Editing a nanobody against citrate lyase acyl carrier protein

The target is citrate lyase acyl carrier protein from Spirochaetota: MEFIKSEAGSLESSDCLVSVEPSENFILEIVSTVDKQFHELIINDIKSTIEKFKNQHGISELPLKVKIEDRGALSFALKARVMTALSRSIKR

The starting nanobody, numbered sequentially along the chain like the target: EVKLVESGGGLVQPGGSLRLSCAASGSIFNFSLMGWYRQTPGKQRDLVADIFWGGSTNYGDSVKGRFTISRDNTKNTVYLQMNSLKPEDTAVYYCYGVDDDGDEYWGQGTQVTVSS

Predicted complex (target, then binder):
């Protein structure tokens, strides 16, 4: 399976920008403006969505760098942006 | 089971308009995001537009100002109003959705052809 560079979302308030690009190894980079007490929840949402993507596409090793720049996205929006960016990264 | 069902595709002359609809069949749960991608043969699917449950929108650069996305959350339905259509808008248009758990859904696609 081949991958290409992709993005989903925006840096607007209550949104997030997810950027995906090909990489030798999986790299996850998360930057968020929300209070530190919510960071663990945000990380768990992102990681669970990445696992859903891997399972849906039968991928064991994800050769991508995923960067999330969060500006206070709600959980469902964060998950949607992550999945959308990952889905767009598949060369079809 | 959940299906996304597109309608409204067809043949139209340059400068014309079409309105696409996509409804989630058999679904009780919410879609966080609904939208449209398009694909021409031999190319990747490109974002046309998407819209969040709360109403915020995102558009591909080539359609800004000509296309308008909207949704009816009570019907899990997304609409794409396509105005000022050009031959380069010719593609298969796919409905796309992501539910509140992050699961993605794709429609079967509907052909839009812009030709004189």
């Amino acid at each position: 399976m081949e991958f290409i560079k992709s993005e989903a979302g925006s840096l607007e308030s209550s949104d997030c920008l997810v950027s995906v690009e090909p990489s030798e190894n999986f790299i996850l980079e998360i930057v968020s403006t929300v209070d530190k007490q919510f960071h663990e929840l945000i990380i768990n949402d992102i990681k669970s969505t990445i696992e859903k993507f891997k399972n849906q596409h039968g991928i064991s090793e994800l050769p991508l760098k995923v960067k999330i720049e969060d500006r206070g996205a709600l959980s469902f929006a964060l998950k949607a942006r992550v999945m959308t960016a990952l889905s767009r990264s598949i060369k079809r | 089971e959940v299906k996304l069902v597109e309608s409204g595709g067809g043949l139209v002359q340059p400068g014309g308009s079409l309105r696409l609809s996509c409804a989630a069949s058999g679904s009780i749960f919410n879609f966080s995001l609904m939208g449209w991608y398009r694909q021409t043969p031999g190319k990747q699917r490109d974002l046309v537009a998407d819209i969040f449950w709360g109403g915020s929108t995102n558009y591909g650069d080539s359609v800004k100002g000509r296309f308008t996305i909207s949704r009816d959350n009570t019907k899990n339905t997304v609409y794409l109003q396509m105005n000022s259509l050009k031959p380069e808008d010719t593609a298969v248009y796919y409905c796309y959705g992501v539910d509140d758990d992050g699961d993605e859904y794709w429609g079967q696609g509907t052909q839009v052809t812009v030709s004189s």

Nothing here is measured in an assay, and every structure and effect on binding is a model's prediction.

Q: Round 1 makes S32A/F52L/E104L, one edit in each of the nanobody's binding loops, CDR1 to CDR3. The starting design cannot be placed reliably on the target, so the old residues have no known partners. What happens?

A: Predicted affinity decreases. The variant cannot be placed either, so no contact explains the loss. The starting design remains the parent, the best design so far, on which each round builds.

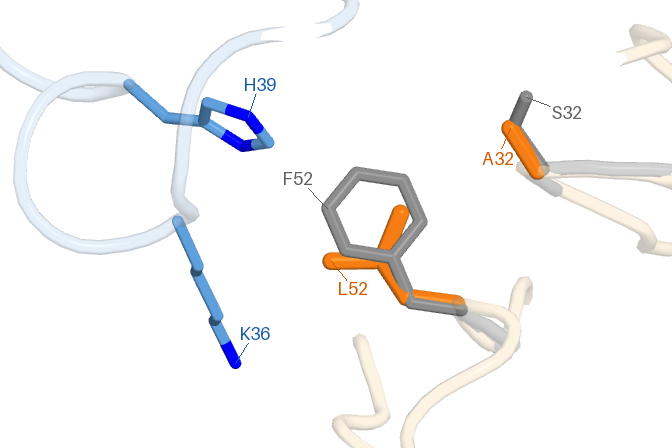
F52L and S32A near target K36 and H39, with old side chains gray, new ones orange and target residues blue. Here and below, any dashes link polar atoms that lie close in one sampled model; the description keeps to bonds found in a majority of the models.

Q: Round 2 tries F52W/V98P/E104D, enlarging a ring in CDR2 while adding a proline and shortening an acid in CDR3. Again there are no known contacts to go on. How does it fare?

A: The set is computed to be unfavorable and is dropped. Proline restricts a backbone, but without a trustworthy complex we cannot say whether that matters.

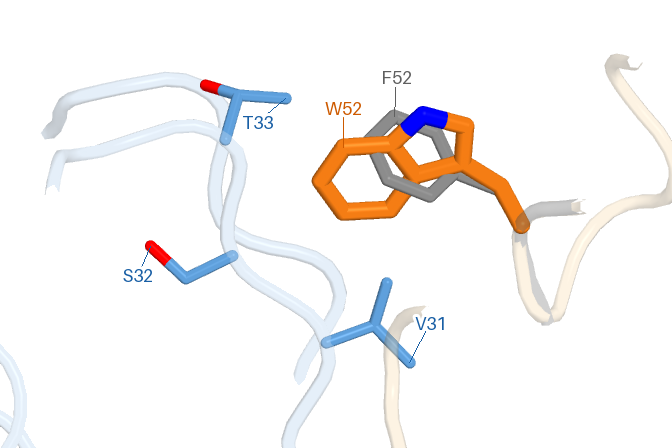
F52W near target V31, S32 and T33.

Q: Round 3 is S32I/D50L/D100E, with two greasy side chains in CDR1 and CDR2 and a longer acid in CDR3, all at positions without established partners. Which way does it go?

A: It is predicted to weaken binding. The docking stays uncertain, the cause is unclear, and the parent stands.

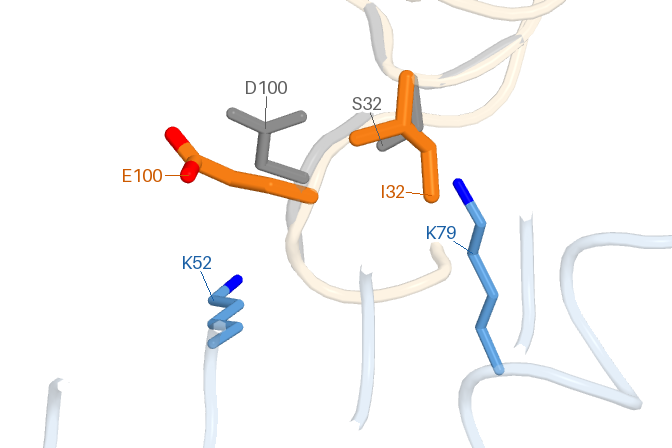
S32I and D100E near target K52 and K79.

Q: Round 4 combines S32I/F52W/E104T on the same unplaced parent, adding bulk to the first two loops and removing a charge from the third. What follows?

A: This combination is expected to reduce affinity. It too lacks a dependable arrangement to interpret, and it is discarded.

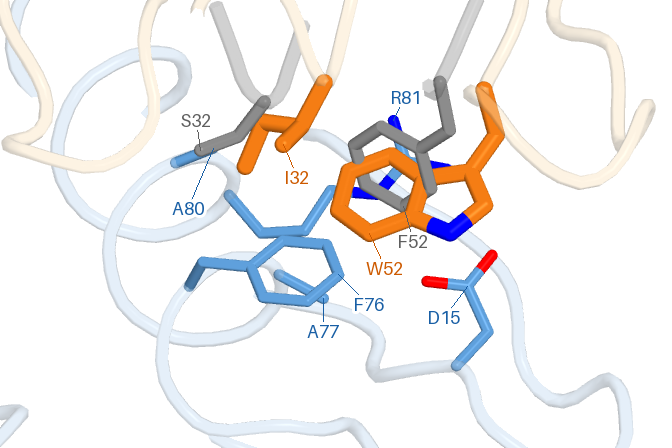
F52W and S32I near target F76, A77, A80 and R81.

Q: Round 5 makes N58F/Y96R, putting a ring into CDR2 and exchanging one for a positive charge in CDR3. Neither old residue has a known partner. What is the effect?

A: Predicted affinity decreases, and neither edit is kept. The model still settles on no interface that would tell us why.

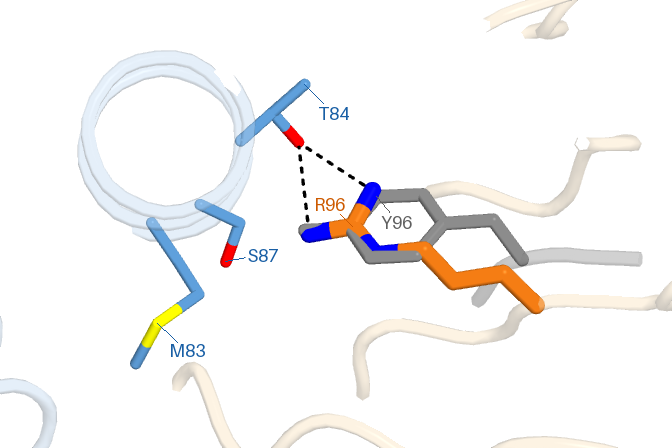
Y96R near target M83, T84 and S87.

Q: Round 6 tries S32A/V98L/E104L, making CDR1 and CDR3 more hydrophobic at positions whose contacts are likewise unknown. How does it compare?

A: It is computed to be unfavorable, and the parent is unchanged. Adding hydrophobic side chains is evidently not enough in itself to define a binding site.

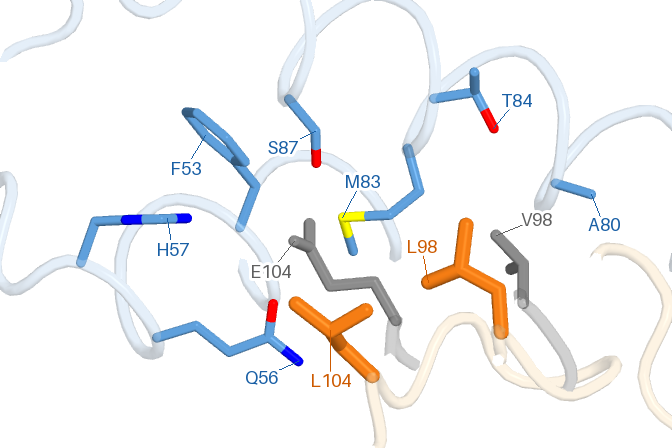
E104L and V98L near target Q56, H57, M83 and S87.

Q: Round 7 is F52L/G102L, with leucine replacing a ring in CDR2 and a glycine in CDR3, neither with established contacts. What do two leucines do?

A: Predicted affinity increases greatly, and this becomes the parent. The nanobody now sits convincingly against the target's helices. Its L52 lies against target F76, A77 and R81, while its L102 meets target T49, K52 and K79 and hydrogen bonds through the backbone to Q56. Lysine and arginine have long hydrocarbon stems, which plausibly suit leucine despite their charged tips. F52L also appeared in round 1, so its value may depend on its companions, and neither edit is tested alone.

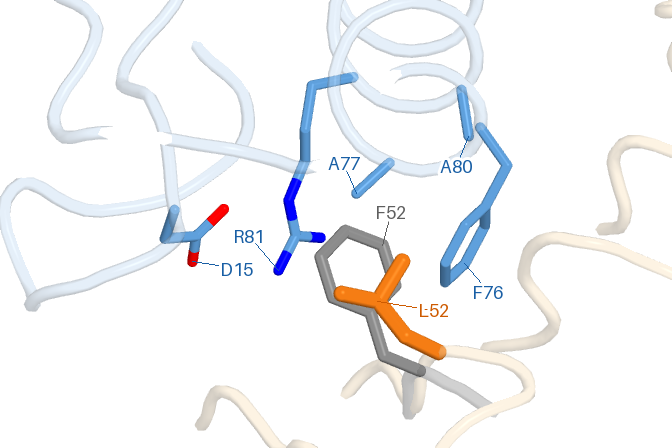
F52L near target F76, A77, A80 and R81.

Q: Round 8 makes L33I/V98I/D101L. In CDR1, L33 rests on target A80 and R81. In CDR3, V98 touches target M83, and D101 forms a salt bridge and a backbone hydrogen bond with target K52. Where does this leave the design?

A: The edits are predicted to weaken binding and are dropped. Binder I98 additionally reaches target T84, and binder E104 pairs with target R92. However, I33 loses target R81, L101 keeps the backbone bond without the salt bridge, and binder L52 slips off target F76. Those losses probably outweigh the gains.

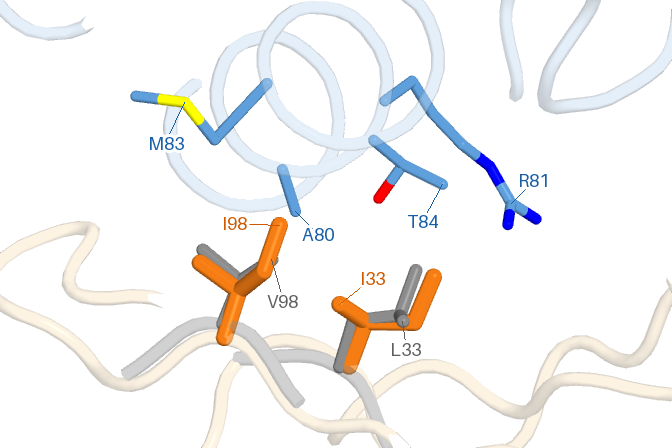
V98I and L33I near target A80, R81, M83 and T84.

Q: Round 9 tries S32I/W53L/E104W. Binder S32 only grazes target F76 and A80, and W53 in CDR2 leans on F76. Binder E104 hydrogen bonds to target H57 and S87 and touches M83. What is the outcome?

A: A large drop in affinity is predicted, and the parent stays. The variant no longer docks reliably. Losing the ring against target F76 or crowding in a tryptophan at binder position 104 could be responsible, but the round cannot separate them.

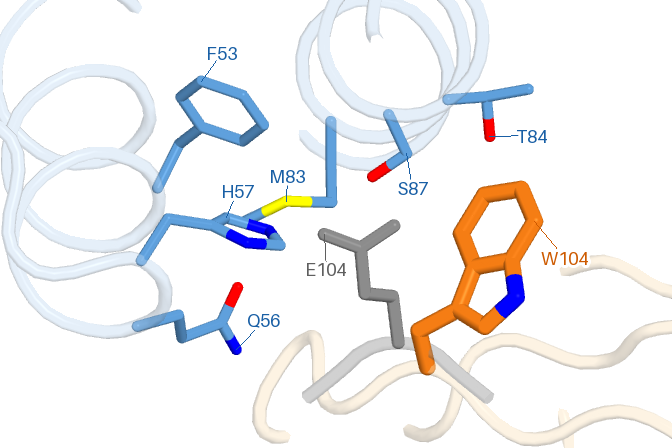
E104W near target Q56, H57, M83 and S87.

Q: Round 10 is S32H/L33Y/D101S. Binder S32 skims target F76 and A80, L33 contacts A80 and R81, and D101 pairs with K52. What comes of two new rings and one less charge?

A: The set is computed to be strongly unfavorable and is rejected. No clear complex survives. The rings may be too bulky beside the helix, and serine cannot form a salt bridge with target K52.

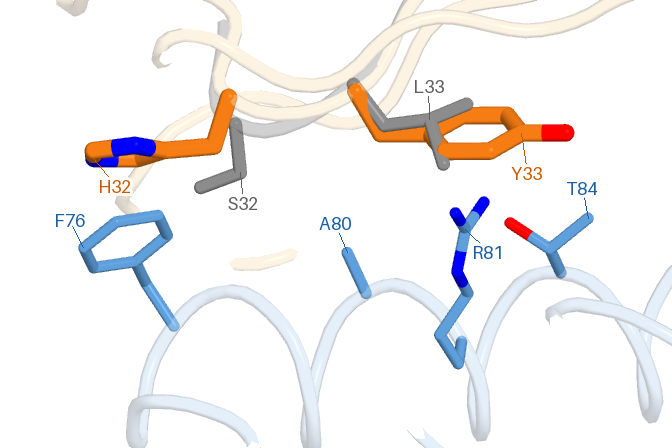
L33Y and S32H near target F76, A80, R81 and T84.

Q: Round 11 makes L102I/E104L in CDR3. L102 lies against target T49, K52 and K79 with a backbone bond to Q56, and E104 engages target H57, S87 and M83. How are these replacements received?

A: They are expected to reduce affinity sharply and are not kept. The placement becomes uncertain. Isoleucine branches closer to the backbone than leucine and may fit differently, while L104 gives up glutamate's hydrogen bonds. Either could contribute.

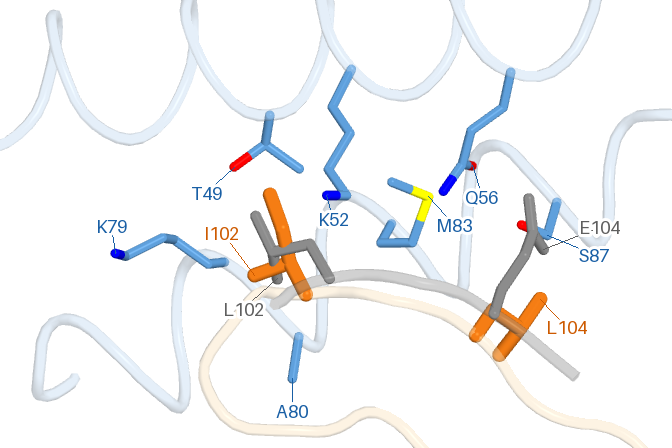
L102I and E104L near target T49, K52, K79, M83 and S87.

Q: Round 12 makes the single edit D50G in CDR2, where the aspartate forms a salt bridge with target R81. What happens without the side chain?

A: Predicted affinity decreases steeply, so D50 stays. The model loses its hold on the complex, and this time one edit is responsible. The charge pair likely anchors the nanobody, although glycine may also loosen the local structure.

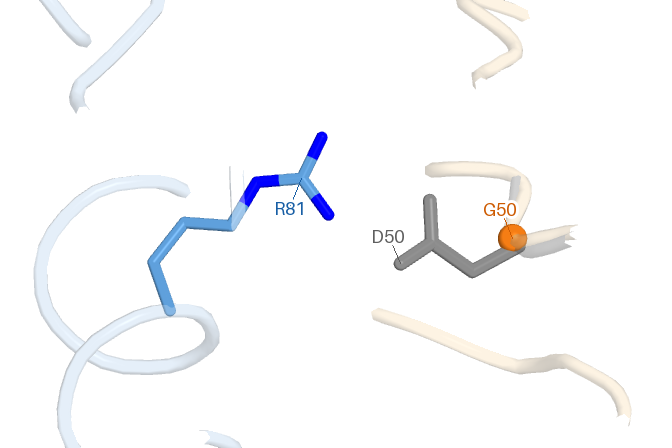
D50G near target R81.

Q: Round 13 tries E104F alone, putting a ring in place of the CDR3 glutamate that hydrogen bonds to target H57 and S87 and touches M83. What is the result?

A: The edit is predicted to strengthen binding and joins the parent. F104 settles against target T84 and S87, and framework residue R45 gains hydrogen bonds to the backbone of target R88 and I90. Binder L33, Y37 and Q44 lose contact with target A80, R88 and I4, respectively. A flat ring may cover this stretch of helix better than glutamate does. Leucine and tryptophan here came only in losing combinations, so we cannot assume any hydrophobic residue would serve.

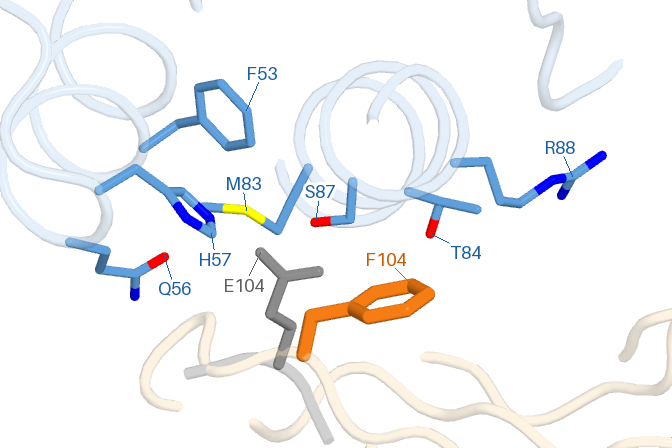
E104F near target M83, T84, S87 and R88.

Q: Round 14 is S56N, at a CDR2 serine with no consistent target contact. What does the larger polar side chain do?

A: Predicted affinity is essentially unchanged, and the parent keeps its serine. N56 just brushes target S14, and binder L33 regains target A80. The position seems too peripheral here to matter much.

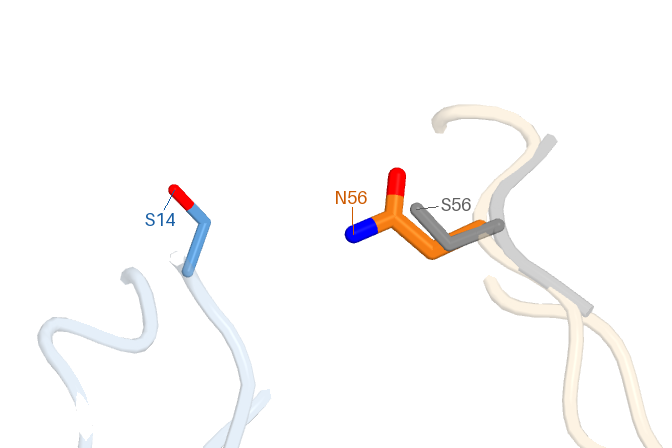
S56N near target S14.

Q: Round 15 makes G54S/Y96S/F104T. In CDR2, G54 is in faint contact with target F76. In CDR3, Y96 rests on target T84, and F104 on T84 and S87. How do three small hydroxyl side chains perform?

A: They are predicted to weaken binding greatly and are discarded. The docking is no longer credible. Removing both rings probably uncovers the helix around target T84, though the lost glycine could also matter.

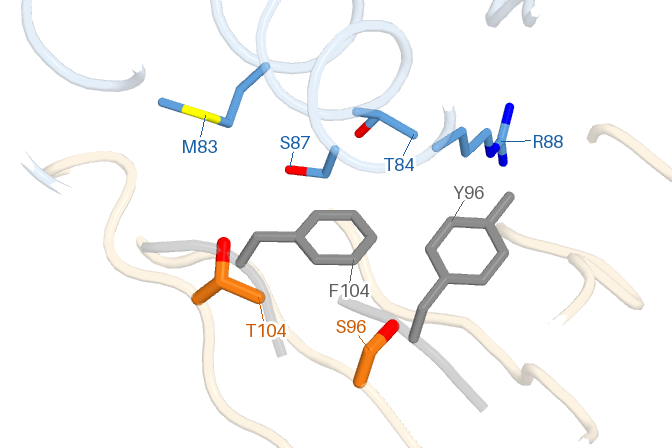
F104T and Y96S near target M83, T84, S87 and R88.

Q: Round 16 tries S32F/D101Y/L102E. Binder S32 lightly touches target F76 and A80, D101 pairs with K52, and L102 lies along K52 and K79 with its backbone bonded to Q56. What follows when the acid moves one place along?

A: The set is computed to be highly unfavorable, leaving the parent in place. No dependable interface remains. Glutamate near two lysines looks attractive, but leucine's cover of their stems may be worth more. The loss of binder D101 and the bulk of F32 are other possible causes.

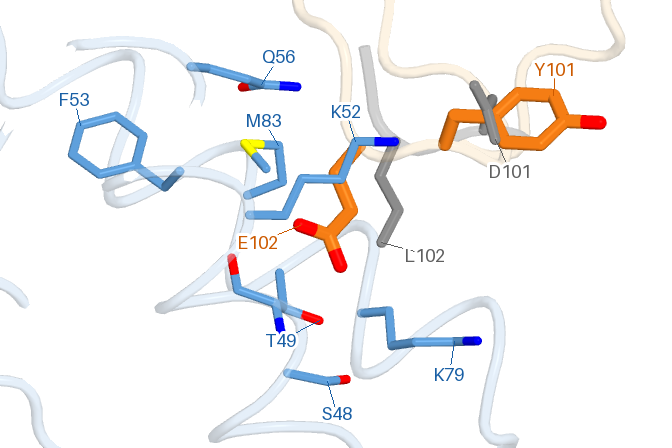
L102E and D101Y near target T49, K52, Q56 and K79.

Q: Round 17 is S32I/N58D/V98L. Binder S32 scarcely reaches target F76 and A80, N58 hydrogen bonds to the backbone of target G9, and V98 touches A80 and M83. What do you expect?

A: Predicted affinity increases substantially, and all three edits enter the parent. I32 now fits against target F76 and A80, and L98 keeps valine's partners. D58 retains the bond to target G9, nestles against it and adds a salt bridge to R88. Binder D50 also reaches target R88, and L102 and F104 both gain M83, while R45 loses its hydrogen bonds and Y96 leaves T84.

Fuller hydrophobic contact and two acids around one arginine plausibly explain the gain, with no edit isolated. S32I and V98L both appeared in earlier losing sets, so a failed combination need not condemn its members.

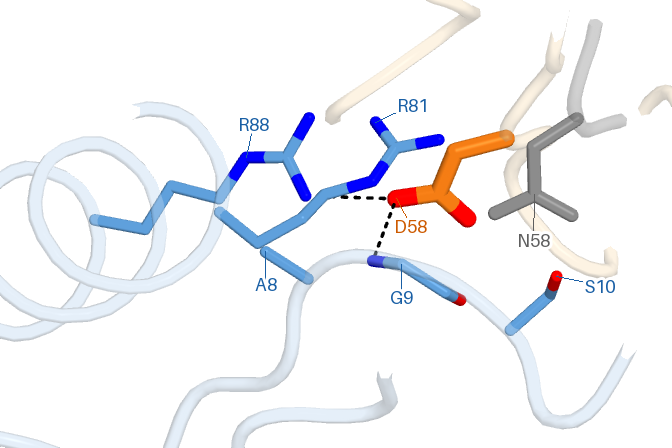
N58D near target G9, R81 and R88.

Q: Round 18 makes W53Y/S56N/D103Y. Binder W53 leans on target F76, and S56 now grazes D15 and R81. In CDR3, D103 hydrogen bonds to target Q56. How does this trade work out?

A: It is expected to enhance affinity and becomes the parent. Y53 keeps only a light touch on target F76, but N56 rests against D15 on a target strand, and Y103 lies against target K52 and Q56. That tyrosine may more than repay the lost hydrogen bond by covering two long side chains. S56N was neutral alone on an earlier parent, but the credit here cannot be divided.

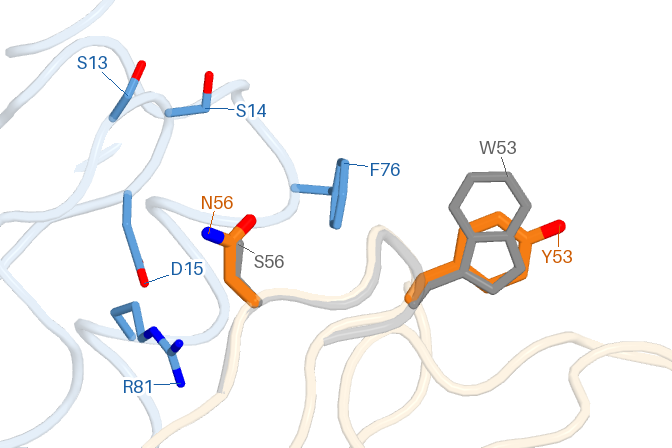
S56N and W53Y near target S14, D15, F76 and R81.

Q: Round 19 tries L33R/D50E/Y53R. Binder L33 now touches target T84, D50 pairs with R81 and R88, and Y53 skims F76. What do two arginines and a longer acid bring?

A: Predicted affinity decreases markedly, and the edits are dropped. The variant cannot be placed with confidence. The new arginines may be repelled by this already positive surface, and glutamate's extra length may misalign the salt bridges.

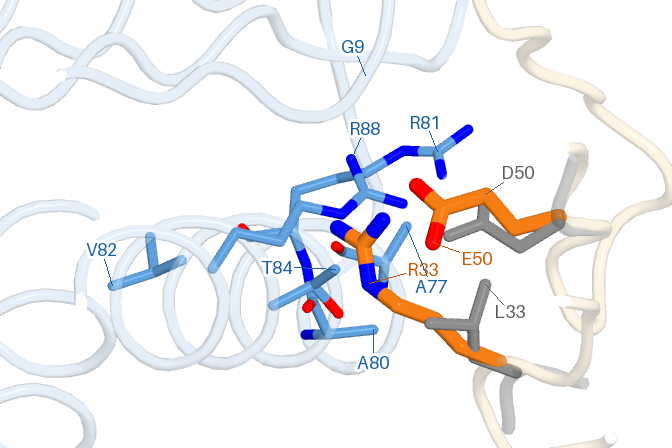
L33R and D50E near target A80, R81, T84 and R88.

The best design overall comes from round 18 and carries S32I/F52L/W53Y/S56N/N58D/V98L/G102L/D103Y/E104F. It has a confidently modelled interface and is predicted to bind far more strongly than the start.

Its sequence is: EVKLVESGGGLVQPGGSLRLSCAASGSIFNFILMGWYRQTPGKQRDLVADILYGGNTDYGDSVKGRFTISRDNTKNTVYLQMNSLKPEDTAVYYCYGLDDDLYFYWGQGTQVTVSS

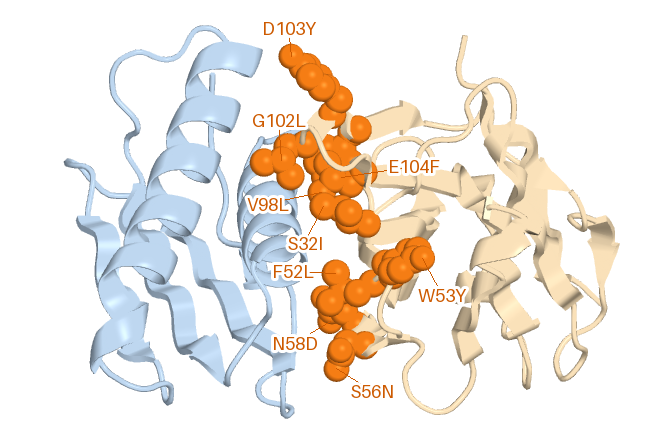
The final complex, with the target pale blue, the binder pale orange and side chains that differ from the start as orange spheres.

For this target, the predictions favor hydrophobic cover of the helical face from F76 to S87. Binder I32, L33, L52 and L98 supply medium-sized aliphatic side chains, and F104 lays a ring over target M83, T84 and S87. Binder L102 spans target T49, K52, K79 and M83, with Y103 alongside on K52 and Q56.

They also favor acids facing the target's positive charges: binder D50 for R81 and R88, D58 for R88, and D101 for K52. Binder Y96 and framework L47 further surround target R88. Single edits support D50 and F104 directly, while the other preferences rest on combinations and modelled contacts.

The clearest thing to avoid is removing the binder's D50 side chain. More tentatively, the predictions disfavor replacing D101 or L102, putting rings at binder positions 32 and 33, trading the rings at 96 and 104 for small polar residues, and aiming new arginines at this positively charged face.